# Side-chain changes in a nanobody against a Knr4/Smi1-like protein

The target is a Knr4/Smi1-like domain-containing protein from Bacillota.

Target sequence: MELDELIAFIHEHSDDTDFTGGIPDADIEKIERELKVEFPQSYKWFLNNYGSGGLFGVDILGYGKSSIPSVVSNTERLRNLGLPPEYIVIENCEEFFYCIDAGTLLDGDCPIISWDRVAGFSGKRADNFYDFLSNRLSEAKENWDEDF

Starting nanobody, numbered sequentially along the chain: EVQLVESGGRLVRTGGSLRLSCAASGFTSNWWIIGWFRQAPGKEREVVAAVKWDSGKTWHADFVKGRFTISRDNAKNTVYLQMNSLKPEDTAVYYCAAVGGHKRPTDPEAYHYWGQGTQVTVSS

Folding the sequences together gives this model.
């Protein structure tokens, strides 16, 4: 989806329980300092507009007006379990995790990769967070609608 | 955080009826599937019925269709399993379970949260 289409898609399907609410750049800078990483523009856009949350069972880690910074706590927890310091944990899929690889620049943004405690890096999921979120939500909606 | 508590299991006669309850709490969104599963002695846990939290849409396994009905009471945050025309082969521990988002809603390994179970015994 193009970015405008993604925004419209989210607003079409969301209510006030789905996202914790966007945060200002100053709060983003605080969590960047805490994690010692620079967030890509695509993920900052999500934090600015939505904070954390998602649709159709997708739950994006982040930081919102009414939440503790889940992206910080989850990233720090997994660093203690072997996560590379340049990875930012953005979704807990239980058996594995989706992460931003903040150490790799790809067309001016950062790729999304899969990581787990046993195998480590398991592959690239998307070129940036915009494409990741677009594909992730579209697939999750199809699965949610088709389960029964 | 998410908690599921089953109740209502007891001894009933063949042909009898029973309603199980699952009190659910701790959900932060509407994107959940709640299922009833059962496990008879020496058998694997199997799905009986499931309901989507957001819409109330239901699914029932073929072996219980026409006999068992899953339902949700939004005001009470409770899921029920109405069991009619009970047979001795329905004897099992019945479990309430929940999964956030969609995976394999009929696969017990996909479910993250489980209740402690409630025993249903159907006598001849």

All structures and binding effects described here are computed predictions, not measurements.

## 1. W31Y

The binder's W31, in CDR1, hydrogen-bonds to target D18 and rests against L55, F56, G57 and W144. What happens when it becomes tyrosine?

Predicted affinity is lower, so the starting design remains the parent, the best so far. The variant cannot be placed reliably on the target, but a smaller ring may fit this broad patch less well.

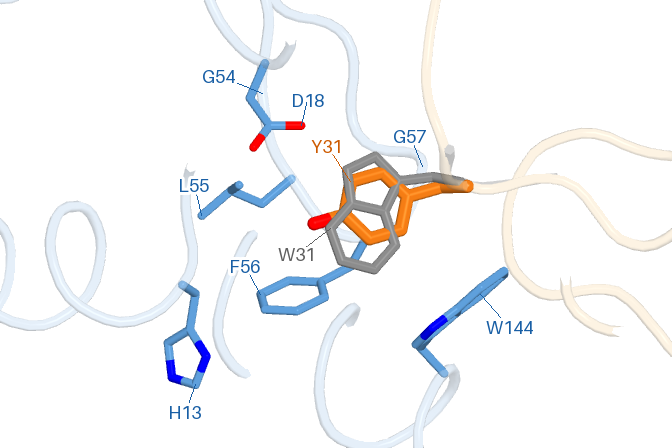
W31Y near target D18, L55, F56 and W144, with the old side chain gray, the new one orange and target residues blue. Only one of the repeated predictions is pictured each time, with dashes for its possible hydrogen bonds; a bond that most other predictions lack is treated as absent in the text.

## 2. K52R

In CDR2, K52 hydrogen-bonds to the backbone of target W144 and lies against W144 and F148. How does arginine compare?

It lowers predicted affinity and is dropped. No dependable pose emerges. Since the positive charge is preserved, lysine's slimmer shape probably matters.

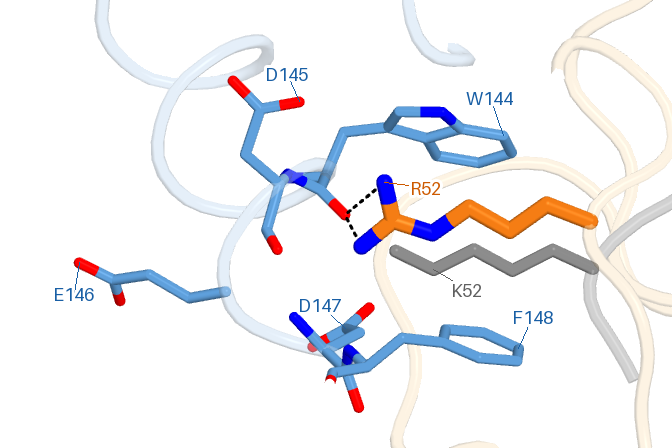
K52R beside target residues W144 to F148.

## 3. K52Y and K57E

Both CDR2 lysines touch target F148, with K52 bonding to the backbone of W144 and K57 to that of F148. What follows from making them tyrosine and glutamate?

Predicted affinity is far lower, and the parent stays. The new contacts are uncertain. Removing positive charge and adding negative charge plausibly clashes with the target's acidic C-terminal end, though neither change is isolated.

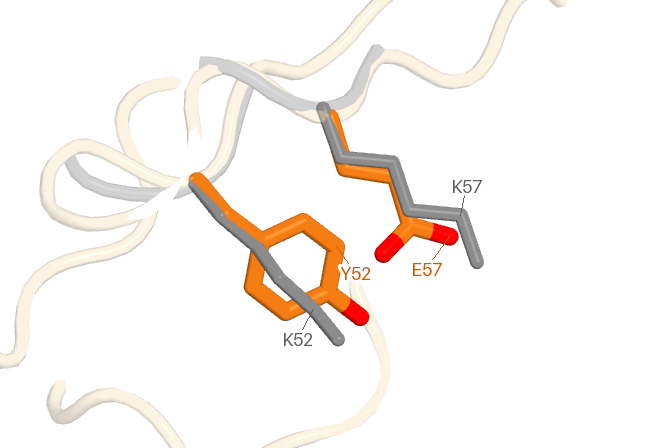
K52Y and K57E, with the parent laid onto the new pose.

## 4. I33M and H112Y

I33 in CDR1 sits against target W144 and F148, while H112 in CDR3 hydrogen-bonds to target E94. How do methionine and tyrosine fare in their places?

The pair has lower predicted affinity and is set aside. Without a trustworthy pose, the cause is open: methionine may brace the aromatic rings less firmly, or tyrosine may suit E94 poorly.

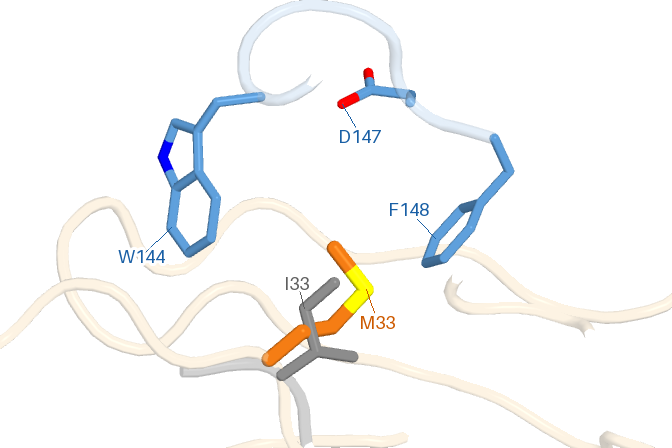
I33M with target W144, D147 and F148.

## 5. K52D

The binder's K52 runs along target W144 and F148 and bonds to the W144 backbone. What does aspartate do here?

Predicted affinity falls sharply, so lysine stays. The binding geometry is unresolved, but aspartate is short, cannot donate that hydrogen bond, and is probably repelled by target D145, E146 and D147.

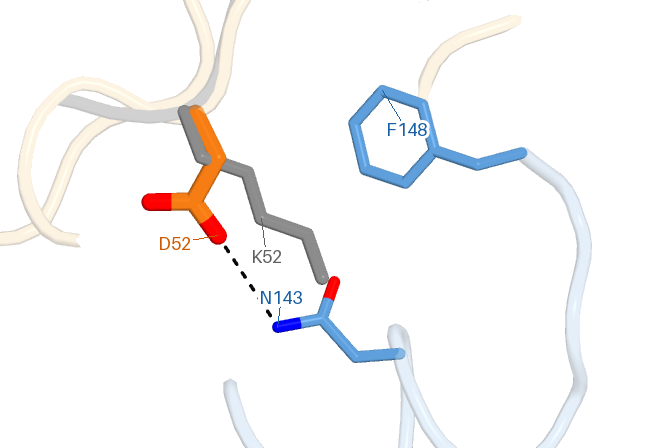
K52D near target N143 and F148, with the parent overlaid on the new pose.

## 6. N30W and H102D

N30 in CDR1 only grazes target D15 and T17. H102 in CDR3 contacts target N143, W144 and D147, hydrogen-bonding to the last. What comes of tryptophan at 30 and aspartate at 102?

This design has much lower predicted affinity and is discarded. Its placement is unreliable. A carboxylate facing D147 is a likely liability, although the bulky tryptophan could also contribute.

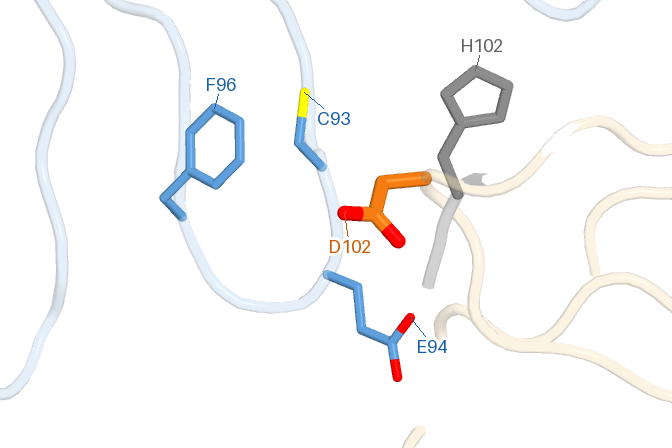
H102D with target C93, E94 and F96, the parent superimposed on the new pose.

## 7. A50W

The small A50 of CDR2 touches target F148. How does a large aromatic side chain compare?

Predicted affinity is lower, and alanine is retained. No clear pose is available, but tryptophan may occupy the space that F148 needs.

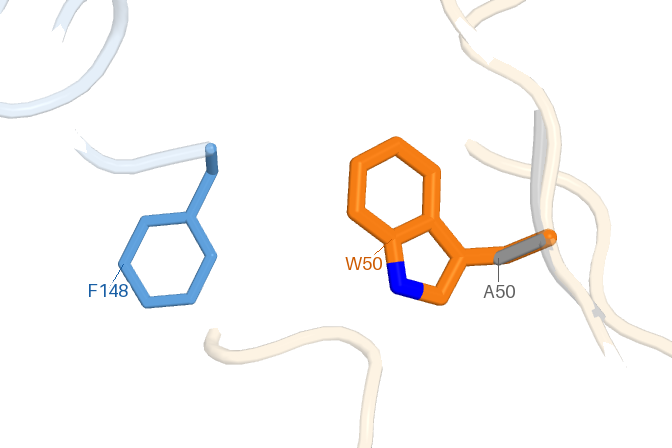
A50W and target F148, with the parent laid onto the new pose.

## 8. H102Y

The binder's H102 meets target N143 and W144 and hydrogen-bonds to D147. What if its ring becomes tyrosine's?

Predicted affinity is higher, and this design becomes the parent. Y102 gives up the D147 bond and lies against target N143, W144 and F148. Binder K52 gains a bond to the backbone of target E146, while binder K57 trades its F148 contacts for a salt bridge with D147. The broader ring and the rearranged lysines may both help.

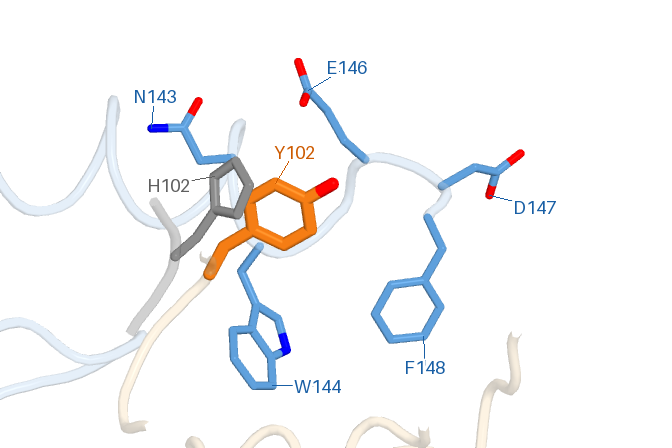
H102Y among target N143, W144, D147 and F148.

## 9. D54G

D54 in CDR2 touches target W144 and hydrogen-bonds to it. What is the effect of glycine?

The change lowers predicted affinity and is not kept. G54 makes no lasting contact with the target, suggesting that aspartate helps hold W144, perhaps through the indole NH.

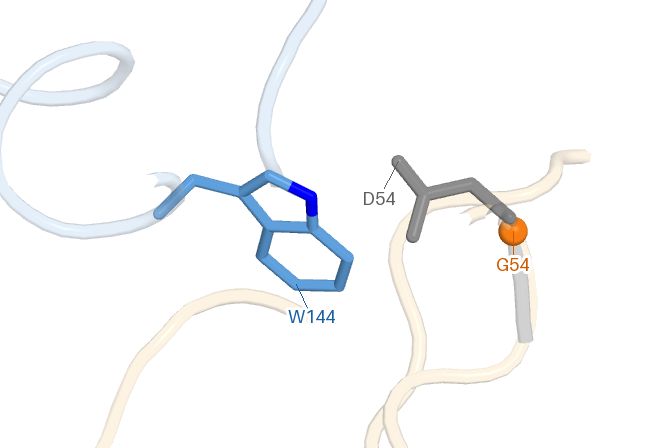
D54G beside target W144.

## 10. G100R

G100 in CDR3 just brushes target G57. What happens with a long, positive arginine there?

Predicted affinity is about the same, so the parent keeps glycine. R100 bonds to the backbone of target G57 and forms a salt bridge with E94. The cost of ordering and desolvating arginine may offset these contacts.

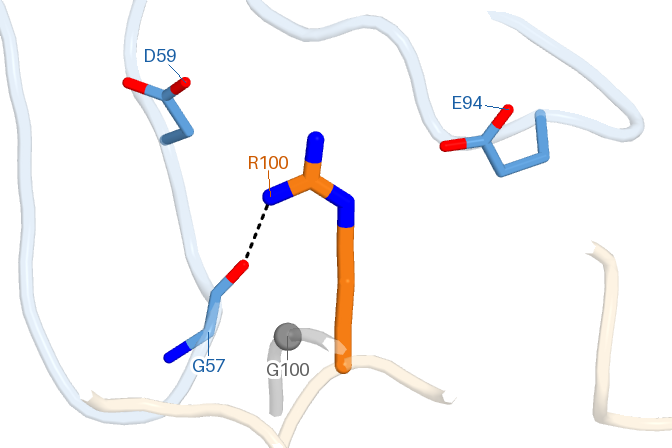
G100R with target G57, D59 and E94.

## 11. W31Y and H112L

Binder W31 bonds to target D18 and covers L55, F56 and W144, while binder H112 touches and bonds to target E94. How does the design fare with tyrosine and leucine?

Far lower predicted affinity leaves the parent in place. The pose is uncertain. W31Y alone costs less in the starting design, so leucine, which cannot hydrogen-bond to E94 through its side chain, may add to the loss.

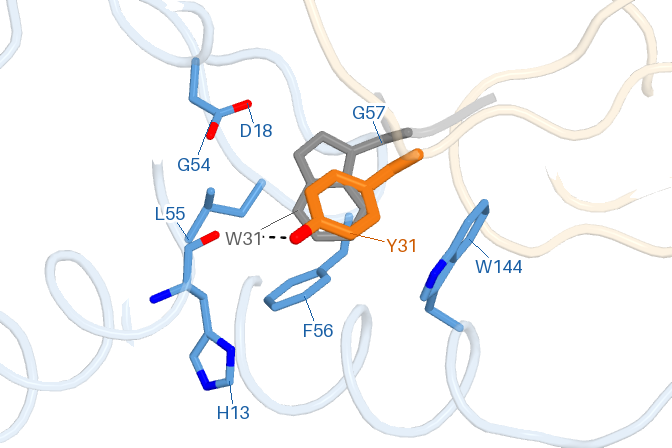
W31Y near target D18, L55, F56 and W144.

## 12. Y102V

The parent's Y102 lies against target N143, W144 and F148. What does a compact, hydrophobic valine do?

Predicted affinity is much lower, and tyrosine stays. V102 only skims target D147. Binder K52 loses its E146 bond, and binder K57 leaves its D147 salt bridge to return to F148. Valine probably suffers from offering neither a broad ring nor a polar group.

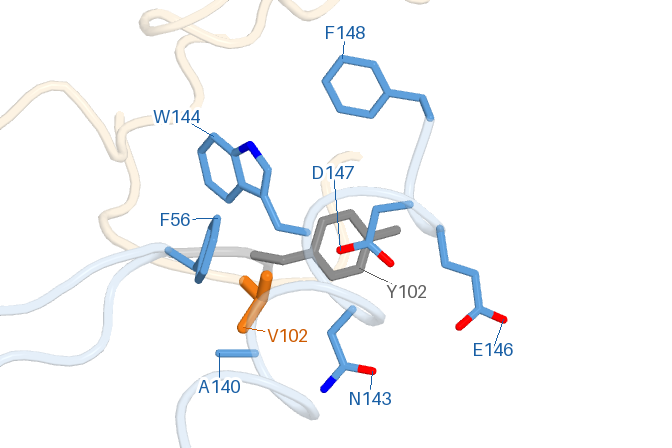
Y102V with target N143, W144, D147 and F148.

## 13. W31Y and V51I

Binder W31 bonds to target D18 and contacts L55, F56 and W144, whereas V51 in CDR2 scarcely reaches target F148. What results from tyrosine and isoleucine together?

Predicted affinity is lower, so neither is kept. Y31 retains the hydrophobic contacts but lacks the D18 bond, and I51 remains peripheral. That missing bond is the likeliest cause.

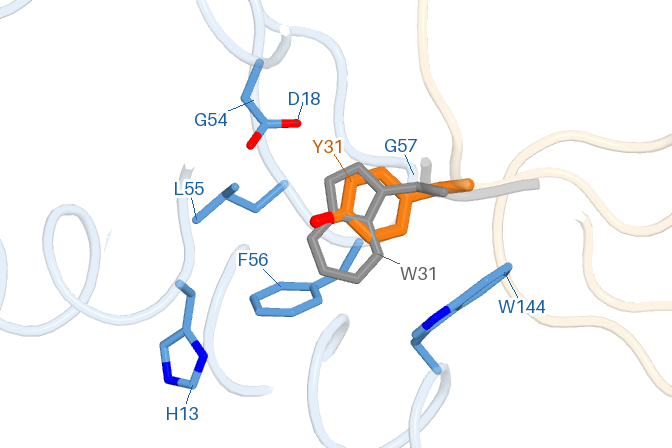
W31Y alongside target D18, L55, F56 and W144.

## 14. G100R and P105H

In CDR3, G100 lightly touches target G57 and P105 rests on target F148. How do arginine and histidine compare?

Together they raise predicted affinity and give a new parent. R100 lies along target G57 and D59, and H105 keeps the F148 contact. Because G100R alone is neutral, P105H appears to matter, by itself or with arginine. The contacts do not show why.

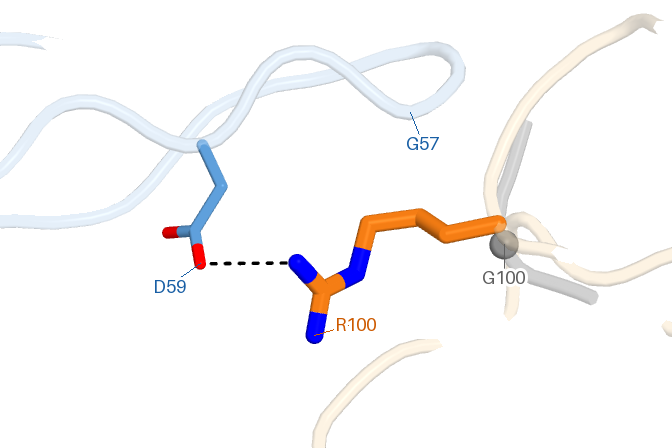
G100R beside target G57 and D59.

## 15. S29Q and K52R

S29 in CDR1 grazes target T17 and D18. Binder K52 bonds to the backbones of target W144 and E146 and contacts W144 and F148. What do glutamine and arginine bring?

Predicted affinity is far lower, and the parent stands. Q29 bonds to the backbones of target D18 and G54, while R52 keeps the W144 and F148 contacts but loses the E146 bond. Arginine is suspect because it is also unfavorable alone, though glutamine may share responsibility despite its new bonds.

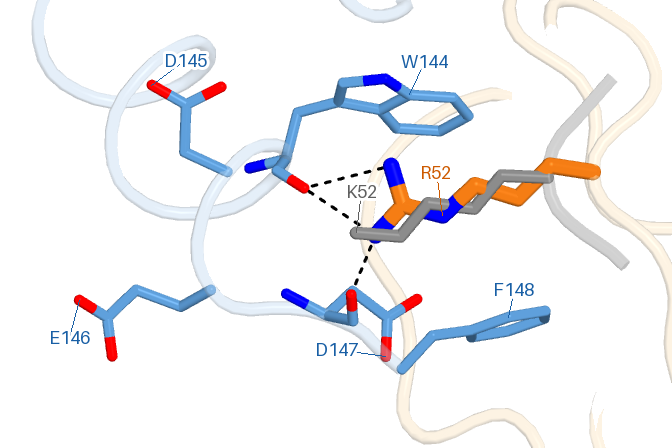
K52R near target W144, E146 and F148.

## 16. Y102S and R104N

Binder Y102 now contacts target N143 and W144, and R104, also in CDR3, has no stable target partner. What happens with serine and asparagine?

The result is higher predicted affinity, and both changes carry forward. S102 touches target W144 and hydrogen-bonds to D147, which N104 brushes. Binder H105 gains a bond from its backbone to D147, and binder A50 and K57 regain target F148, although K52 loses its E146 bond. Smaller polar residues may let the loop settle around D147, but their separate contributions are unknown.

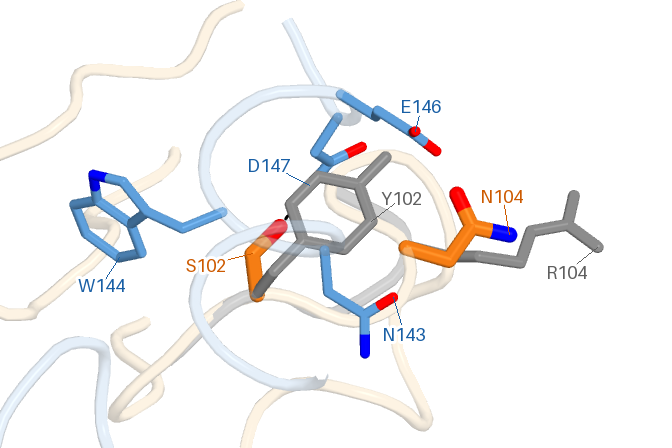
Y102S and R104N with target N143, W144, E146 and D147.

## 17. R100G and H112K

Binder R100 bonds to the backbone of target G57 and lies along G57 and D59, while binder H112 touches target E94. What is the effect of glycine and lysine?

Predicted affinity is lower, so the parent is unchanged. G100 loses steady contact, and K112 hardly reaches E94. Binder H105 loses its backbone bond and packing with target D147, while binder N30 gains a bond to target D15 and K52 a contact with D147. A loosened CDR3 could explain the drop, with either change responsible.

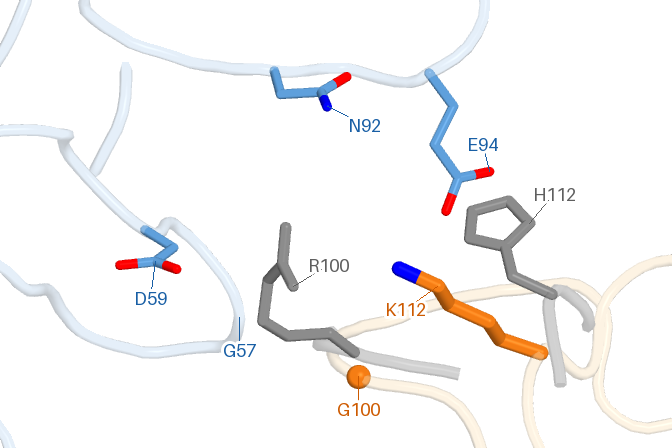
R100G and H112K with target G57, D59, N92 and E94.

## 18. W31Y and S102H

Binder W31 bonds to target D18 and covers L55, F56 and W144, while binder S102 touches target W144 and bonds to D147. How do tyrosine and histidine fare?

They give much lower predicted affinity and are dropped. Y31 keeps the hydrophobic patch and adds target G57 but loses the D18 bond. H102 bonds to the backbone of target N143 instead of D147, and binder H105 loses its D147 bonds. Binder K57 swaps its F148 bond for a D147 salt bridge, and K52 regains E146. Disturbing both CDR1 and CDR3 probably outweighs these gains.

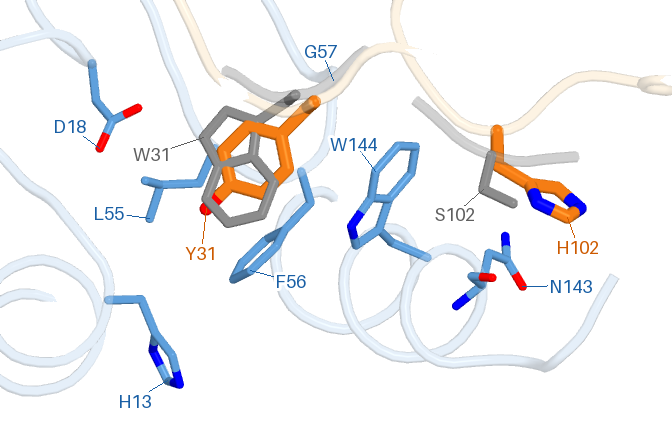
W31Y and S102H near target D18, L55, F56, N143 and W144.

## What this target wants

The best of the series is design 16, with far higher predicted affinity than the start and a confidently modelled interface. It differs from the start by G100R, H102S, R104N and P105H.

Final sequence: EVQLVESGGRLVRTGGSLRLSCAASGFTSNWWIIGWFRQAPGKEREVVAAVKWDSGKTWHADFVKGRFTISRDNAKNTVYLQMNSLKPEDTAVYYCAAVRGSKNHTDPEAYHYWGQGTQVTVSS

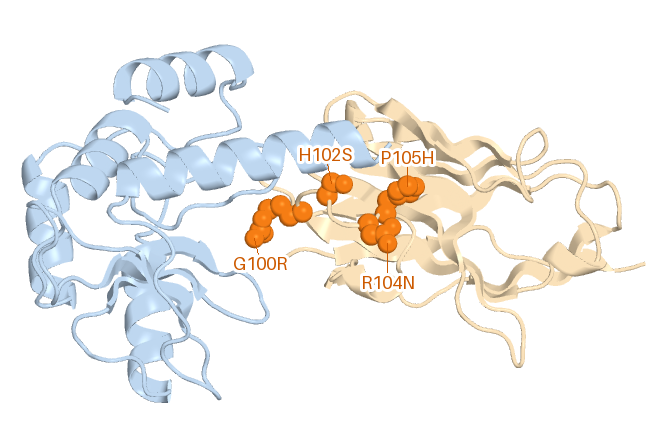
The final complex, with the target pale blue, the binder pale orange and side chains that differ from the start as orange spheres.

The predictions favor a binder that surrounds target W144 and F148, using I33, a small A50 and W59 for packing. Binder K52 and K57 bond to the backbone of this acidic stretch, and D54 bonds to W144. Tryptophan is preferred at binder position 31, where it reaches target D18 while covering L55, F56 and W144.

In CDR3, the favored combination places R100 along target G57 and D59, S102 and H105 in hydrogen bonds with target D147, N104 nearby, and H112 against target E94. Position 102 appears to suit either tyrosine's broad ring or, alongside N104, a small polar serine.

The predictions argue against tyrosine at 31, tryptophan at 50, glycine at 54, valine at 102 and replacing K52, even with arginine. Acidic residues at 57 or 102 and replacements of H112 also look unfavorable, though that evidence comes only from paired changes.